# Designing a minibinder against the pistachio vicilin Pis v 3.0101

A surface rich in leucine, isoleucine, valine and aromatic rings offers a binder few polar side chains to pair with. Recognition must come largely from fitting its shape and shielding it from water. That was the problem posed by this site on the cupin type-1 domain of vicilin Pis v 3.0101 from Pistacia vera, where hydrophobic strands lay beside short helices and loops.

The target sequence was: TFNLFKKDPSQSNNYGQLFESEFKDYPPLQELDIMVSYVNITKGGMSGPFYNSRATKIAIVVSGEGRLEIACPHLSSSKNSGQEKSGPSYKKLSSSIRTDSVFVVPAGHPFVTVASGNQNLEILCFEVNAEGNIRYTLAGKKNIIEVMEKEAKELAFKTKGEEV

The starting design, a helical minibinder of 81 residues, was: SDEEILEALEELHEAIEKEEIDEDEVVEKAIKLYRKIKKSSSKYSFPLYIYVFLAIAKILFPDIQLKFLDNLYNFLKNIFQ

Co-folded model of the target and the binder:
Amino acid sequence: TFNLFKKDPSQSNNYGQLFESEFKDYPPLQELDIMVSYVNITKGGMSGPFYNSRATKIAIVVSGEGRLEIACPHLSSSKNSGQEKSGPSYKKLSSSIRTDSVFVVPAGHPFVTVASGNQNLEILCFEVNAEGNIRYTLAGKKNIIEVMEKEAKELAFKTKGEEV
Amino acid sequence: SDEEILEALEELHEAIEKEEIDEDEVVEKAIKLYRKIKKSSSKYSFPLYIYVFLAIAKILFPDIQLKFLDNLYNFLKNIFQ
Repeated sequence: TFNLFKKDPSQSNNYGQLFESEFKDYPPLQELDIMVSYVNITKGGMSGPFYNSRATKIAIVVSGEGRLEIACPHLSSSKNSGQEKSGPSYKKLSSSIRTDSVFVVPAGHPFVTVASGNQNLEILCFEVNAEGNIRYTLAGKKNIIEVMEKEAKELAFKTKGEEV
Repeated sequence: SDEEILEALEELHEAIEKEEIDEDEVVEKAIKLYRKIKKSSSKYSFPLYIYVFLAIAKILFPDIQLKFLDNLYNFLKNIFQ
């Protein structure tokens, strides 16, 4: 069976669950070069910020409502350490999202999805150009996404968010 | 061709609408449609790819209600008739 809900989520904590496909587990899907994921963000929580090194994310809101924020990264970040008024900057794109919203996040663009305070935000995602893609997680609070360490298997950083 | 795309689209639709879904059949039909989209020059390639991806999502996450999928199918079917 291919039912990913019957397998352990790749990330799970008080702020939600993330279920992901694995190409090695589903060889016929390799030709599509996609990863399929489902995220259930607990009300008041968020997923991200992170960005993909290679893949484009196509996301469909299945249930709930919330906000999407996408950062357009600096074009010349190497020259502007500590200098903010000249040189390239980022622009933040913000949008409300709700059930049946579809959005696209290009590779290299950090983004966050934030659930409303009233309802979980559930999103079905496809990463296109998935082979060789690396997800770079940026730190965040009330976050479903785990910063992986060699010894860490369970997400716990939200409960230690007091100091982390 | 549009005729080949419509045929593959209908085959995939029928596979995901069965009372008991055969997951291997759905994957086979999804890949078949995917290949025909890649060979085509259709201006509707993006929504066709989305349909393929949603069909795969239906077997990977069967508990999700994807009402969007039926609407997309009807839209695509009307275009390729």

All structures and changes in binding described here came from computation, not experiment. Each variant was made from, and compared with, the best design so far, called the baseline.

1. Mutating Leu60 to Ile and Gln65 to His was expected to reduce affinity, and the starting design remained the baseline. In the binder's third helix, either residue at position 60 lay against target Phe2, Leu4, Tyr26, Leu29 and Val36 and made a backbone hydrogen bond with Leu4. Binder loop residue 65 only grazed target Val62 in both forms. These unchanged contacts did not explain the loss.

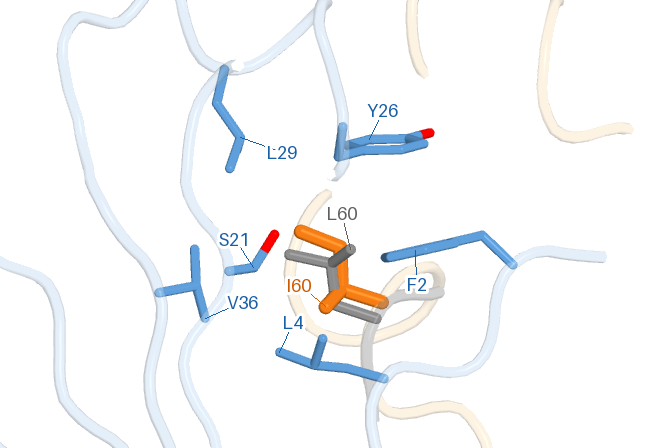
Leu60 to Ile, with the old side chain in gray, the new one in orange and target residues, including Phe2, Leu4 and Tyr26, in blue. Only one of the repeated predictions is pictured each time, with dashes for its possible hydrogen bonds; some don't hold up in repeat predictions, and the text doesn't count them.

2. Together, Glu23 to Asp, Arg35 to Lys and Ile59 to Leu were expected to reduce affinity, though with some doubt, and were not kept. In the binder's second helix, the shorter Asp23 still reached target Phe2 but lost Thr1, while Lys35 preserved the salt bridge to target Glu31. Binder Leu59 only brushed target Phe2, where Ile59 had rested. Thinner coverage of this target loop may have been the cost.

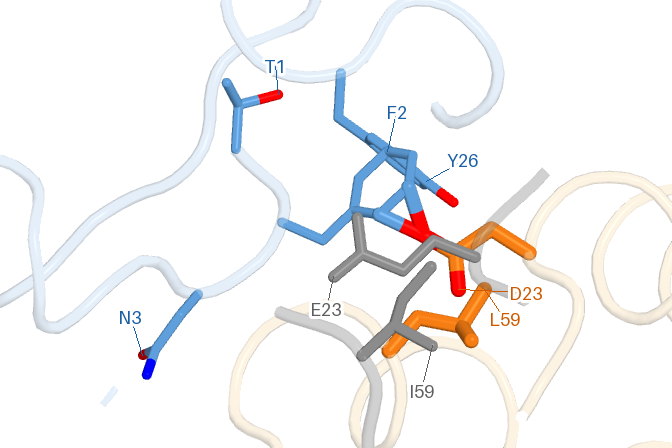
Glu23 to Asp and Ile59 to Leu, beside target Thr1, Phe2, Asn3 and Tyr26.

3. The pairing of Ile50 to Leu with Leu60 to Ile was expected to enhance affinity, and it became the baseline. Binder Ile50 had sat against target Ile58, whereas Leu50 only skimmed target Ile58, Val102 and Phe126. Binder position 60 kept its partners, so the contacts offered no clear reason for the gain. Comparison with variant 1 hinted at Leu50, but that variant also differed at position 65.

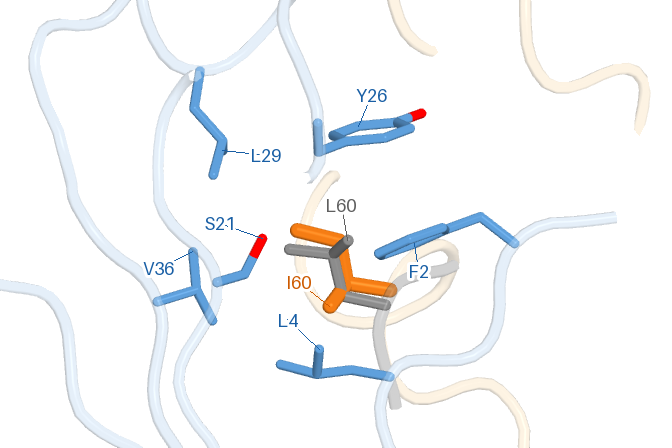
Leu60 to Ile, among target Phe2, Leu4, Tyr26, Leu29 and Val36.

4. A variant with Ile60 to Leu, Leu66 to Phe and Ile79 to Val was expected to leave affinity about the same, so the baseline stood. Binder Leu60 kept the backbone hydrogen bond, which needs no particular side chain, but no longer nestled against target Leu4 and Leu29. Binder residue 66 stayed at the fringe of target Leu124, and residue 79 had no lasting contact in either form.

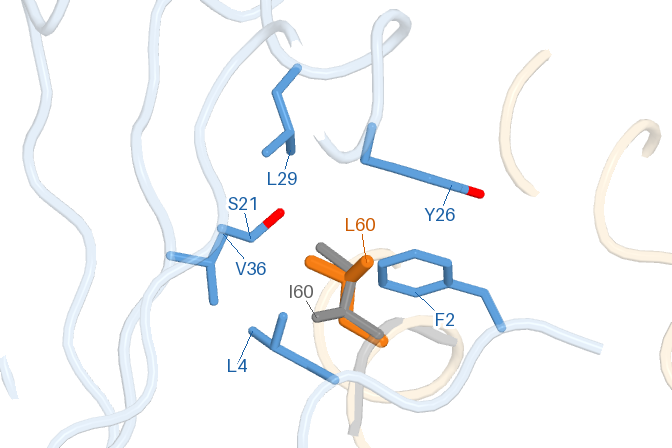
Ile60 to Leu, with target Phe2, Leu4, Tyr26, Leu29 and Val36.

5. Phe53 to Tyr, Ile59 to Leu and Phe68 to Pro were jointly expected to enhance affinity, and all three were carried forward. In the binder's third helix, Tyr53 retained the ring's contacts with target Ile34, Phe126 and Val128 and added Ile58. Binder Leu59 remained peripheral, while Pro68, in the fourth helix, gave up target Ile60 and Val102 but kept Asp100. Tyrosine's hydroxyl extends the ring's reach, which may have improved its fit across the strands, although no mutation was isolated.

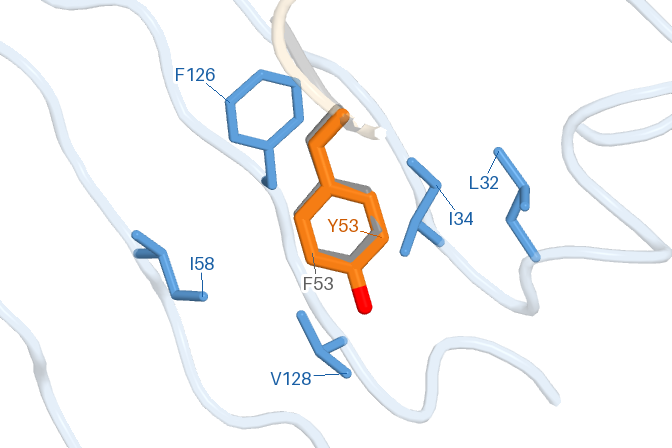
Phe53 to Tyr, facing target Ile34, Ile58, Phe126 and Val128.

6. Changing Gln65 to His and Lys67 to Pro was expected to reduce affinity, and both were dropped. Binder His65 still only grazed target Val62, and Pro67 made glancing contact with target Ile60 and Asp100, where lysine had brushed Asp100. Elsewhere, binder Ile60 lost target Val36. A second proline directly before binder Pro68 may have constrained the backbone unfavorably.

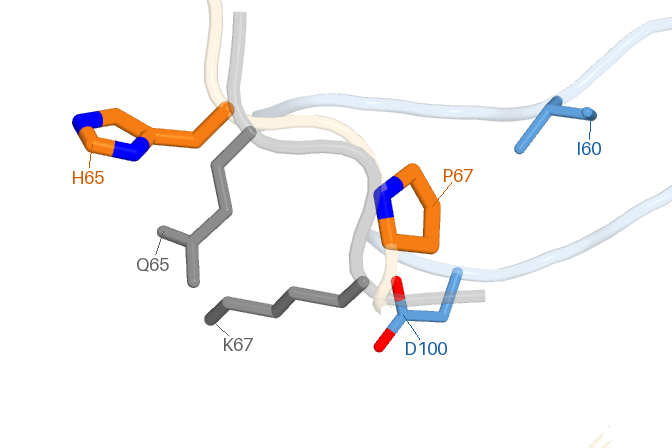
Lys67 to Pro and Gln65 to His, shown with target Ile60 and Asp100.

7. The reversions Tyr53 to Phe and Leu59 to Ile were expected to reduce affinity greatly, and the baseline was retained. Binder Phe53 lost target Ile58 while keeping its other partners. Binder Ile59 settled against target Tyr26, but the hydrogen bond from binder Glu23 to that tyrosine disappeared. Since Pro68 was still present, the proline alone seemed unable to account for the gain in variant 5.

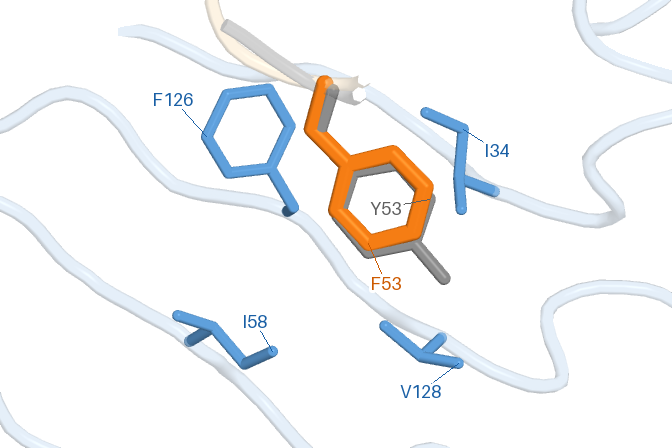
Tyr53 to Phe, against target Ile34, Ile58, Phe126 and Val128.

8. With Tyr34 to Gln and Ser41 to Gly, little change in affinity was expected, and neither was adopted. In the binder's second helix, Gln34 still leaned on target Leu32 but lost the tyrosine's contact with target Glu31. Binder loop residue 41 had no steady partner before or after. An aromatic ring therefore appeared dispensable at this edge of the site.

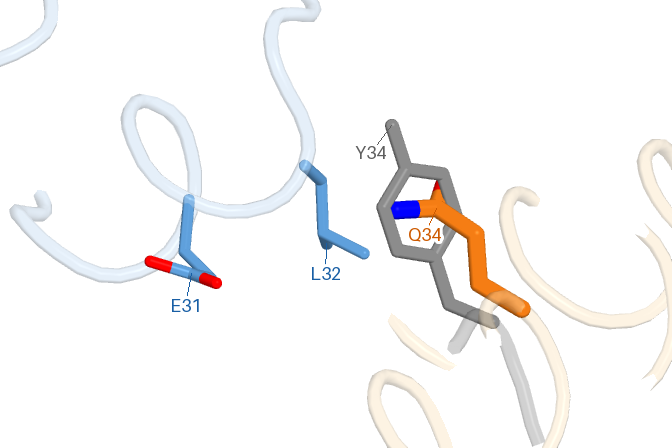
Tyr34 to Gln, next to target Glu31 and Leu32.

9. Leu54 to Ile, combined with Ile56 to Phe, was expected to leave affinity essentially unchanged, and the baseline held. Binder Ile54 met target Ile60 and Phe126 just as leucine had. Binder Phe56 spread over target Tyr26, Pro28, Leu29 and Leu32, where isoleucine had reached only Leu32, while binder Val52 lost its hold on that leucine. A broader hydrophobic footprint was evidently no guarantee of a predicted gain.

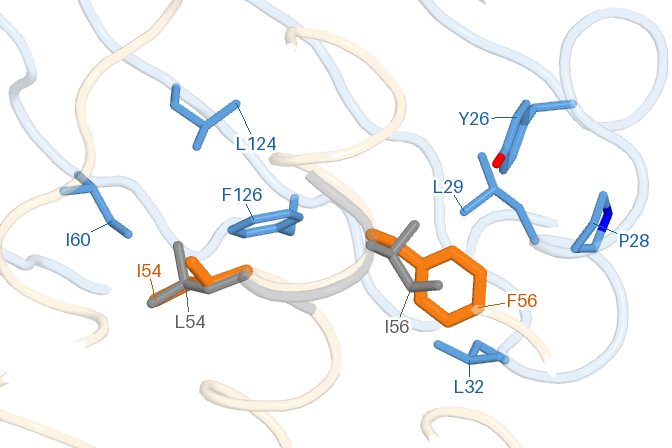
Ile56 to Phe and Leu54 to Ile, with target Tyr26, Pro28, Leu29, Leu32, Ile60 and Phe126.

10. The mutations Tyr53 to Thr and Phe61 to Ile were expected to reduce affinity sharply and were discarded. Binder Thr53 kept target Ile34 and Phe126 but fell short of Ile58 and Val128. In the following binder loop, Ile61 kept target Leu4, Phe5 and Leu124 but lost Val36 and Tyr38. Threonine was probably too small to span the strands as tyrosine had, though this variant could not separate the effects of removing the two rings.

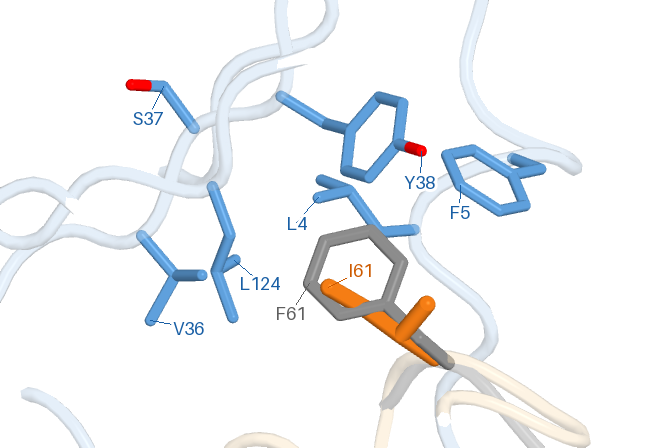
Phe61 to Ile, among target Leu4, Phe5, Val36, Tyr38 and Leu124.

11. Introducing Tyr34 to Arg alongside Tyr53 to Phe was expected to reduce affinity by a wide margin, leaving the baseline in place. Binder Arg34 stayed against target Leu32 and hydrogen-bonded to its backbone, but lost target Glu31. Binder Phe53 again failed to reach target Ile58. Arginine may have contributed, but removal of Tyr53 was the thread linking this large loss with variants 7 and 10.

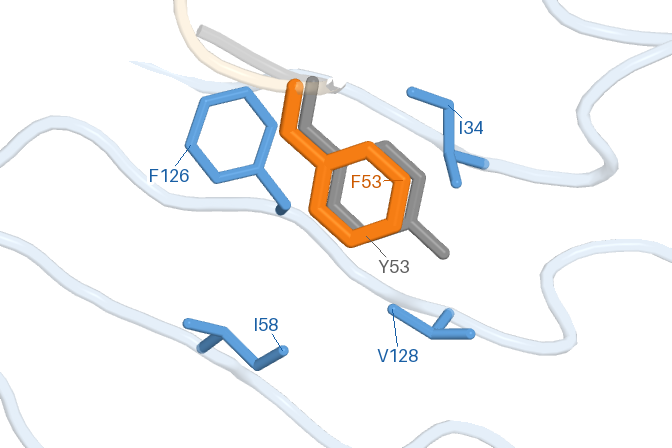
Tyr53 to Phe, beside target Ile34, Ile58, Phe126 and Val128.

12. When Phe61 to Ile was paired with Gln65 to His, the mutations were expected to enhance affinity, and both entered the baseline. Binder Ile61 held target Leu4 and Phe5 but gave up Val36, Tyr38 and Leu124, and His65 lost the glutamine's faint contact with target Val62. This shrinking footprint did not explain the gain. Both mutations had appeared in unfavorable variants, a reminder that a combination's outcome need not apply to each member. The result also pointed toward Thr53 as the liability in variant 10.

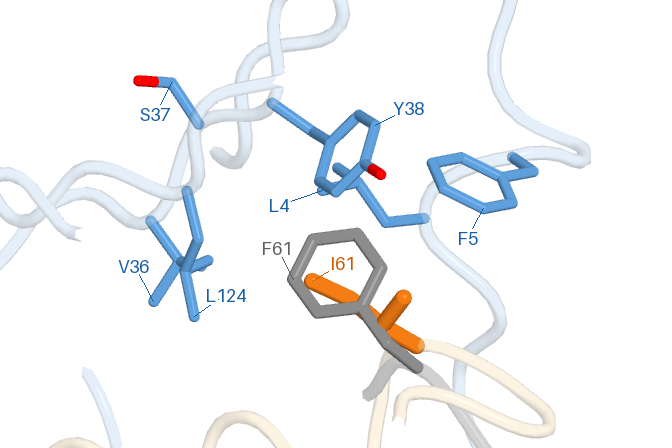
Phe61 to Ile, shown with target Leu4, Phe5, Val36, Tyr38 and Leu124.

13. Leu54 to Tyr and Ala57 to Trp were together expected to reduce affinity greatly, so neither was kept. Binder Tyr54 lost target Ile60 and Phe126 and found no stable replacement. Binder Trp57, despite its bulk, met only target Leu124 and Phe126, as alanine had. The third helix plausibly sat too close to the strands to accommodate both large rings, and binder Phe46 and Tyr34 also lost contacts farther away.

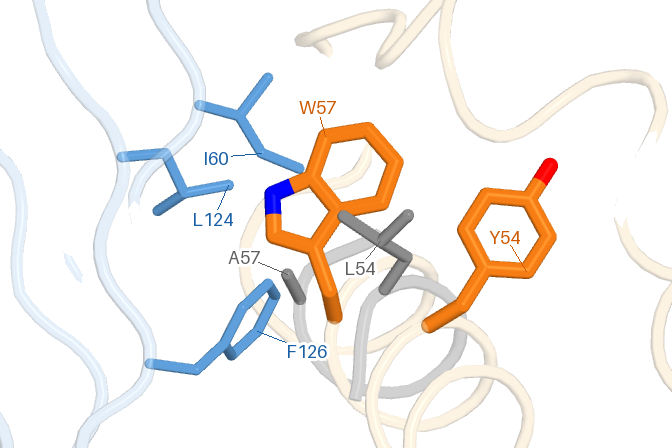
Ala57 to Trp and Leu54 to Tyr, opposite target Ile60, Leu124 and Phe126.

14. For Leu54 to Ala with Ile60 to Leu, affinity was expected to stay about level, and the baseline did not change. Binder Ala54 lost target Ile60 and only skimmed Phe126, while binder Leu60 kept target Phe2, Tyr26 and Val36 and the backbone hydrogen bond to Leu4. Set beside variant 13, this suggested that this stretch of helix tolerated lost bulk better than added bulk.

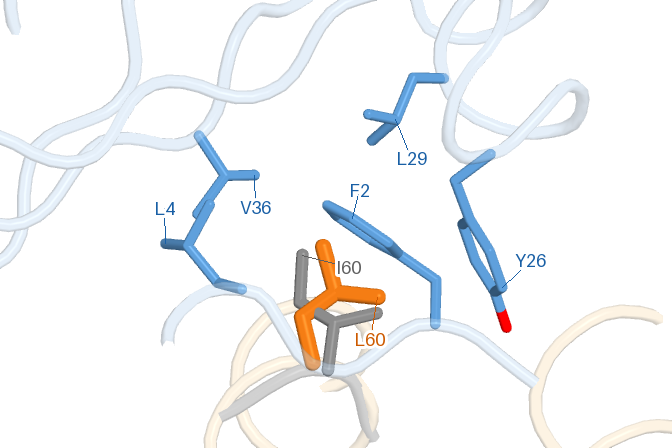
Ile60 to Leu, near target Phe2, Leu4, Tyr26 and Val36.

15. Mutating Phe46 to Asp and Leu50 to Glu was expected to reduce affinity, and the pair was set aside. Binder Phe46 had covered target Ile58 and Val104, whereas Asp46 had no lasting partner. Binder Glu50 lay against target Ile58, where leucine had met Phe126. Carboxylates are costly to remove from water, and this nonpolar patch probably offered little in return.

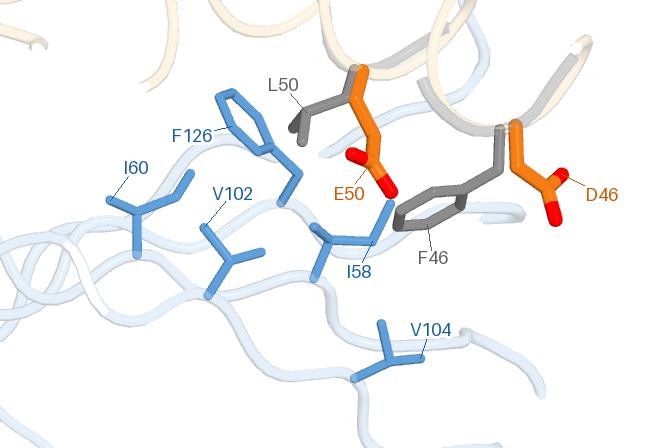
Leu50 to Glu and Phe46 to Asp, with target Ile58, Val104 and Phe126.

The best design was variant 12, which differed from the start by Leu50, Tyr53, Leu59, Ile60, Ile61, His65 and Pro68. Together these were expected to enhance affinity greatly, and the interface was modelled with confidence.

Its sequence was: SDEEILEALEELHEAIEKEEIDEDEVVEKAIKLYRKIKKSSSKYSFPLYLYVYLAIAKLIIPDIHLKPLDNLYNFLKNIFQ

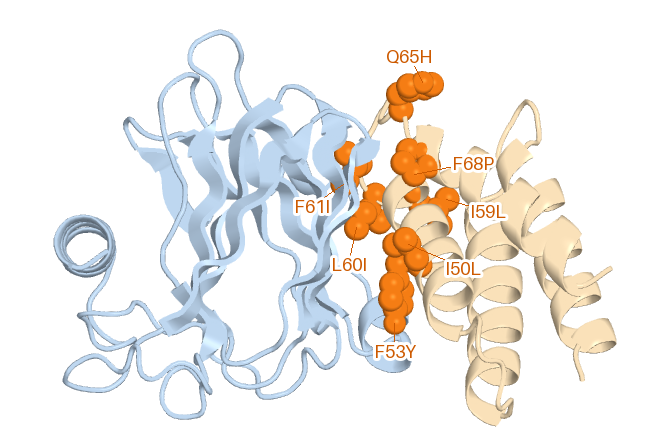
The final complex, with the target in pale blue, the binder in pale orange and side chains that differ from the start as orange spheres.

The predictions favored a binder that laid a mostly hydrophobic helix across the target's strands. The clearest preference, though never tested alone, was for tyrosine at binder position 53, spanning target Ile34, Ile58, Phe126 and Val128. Around it, they favored nonpolar residues at binder positions 46 and 50, an aliphatic residue at 54 and a small alanine at 57. Either leucine or isoleucine served at binder position 60, whose backbone bonded to target Leu4. Isoleucine at binder position 61, accompanied by His65, sufficed against target Leu4 and Phe5.

At the rim, the favored design paired binder Glu23 with target Tyr26 and binder Arg35 with target Glu31, while binder positions 34 and 56 allowed some variety over target Leu32. The predictions argued against replacing Tyr53 with phenylalanine or threonine, placing large rings at both 54 and 57, putting acids at 46 and 50, and, more tentatively, adding a proline at 67.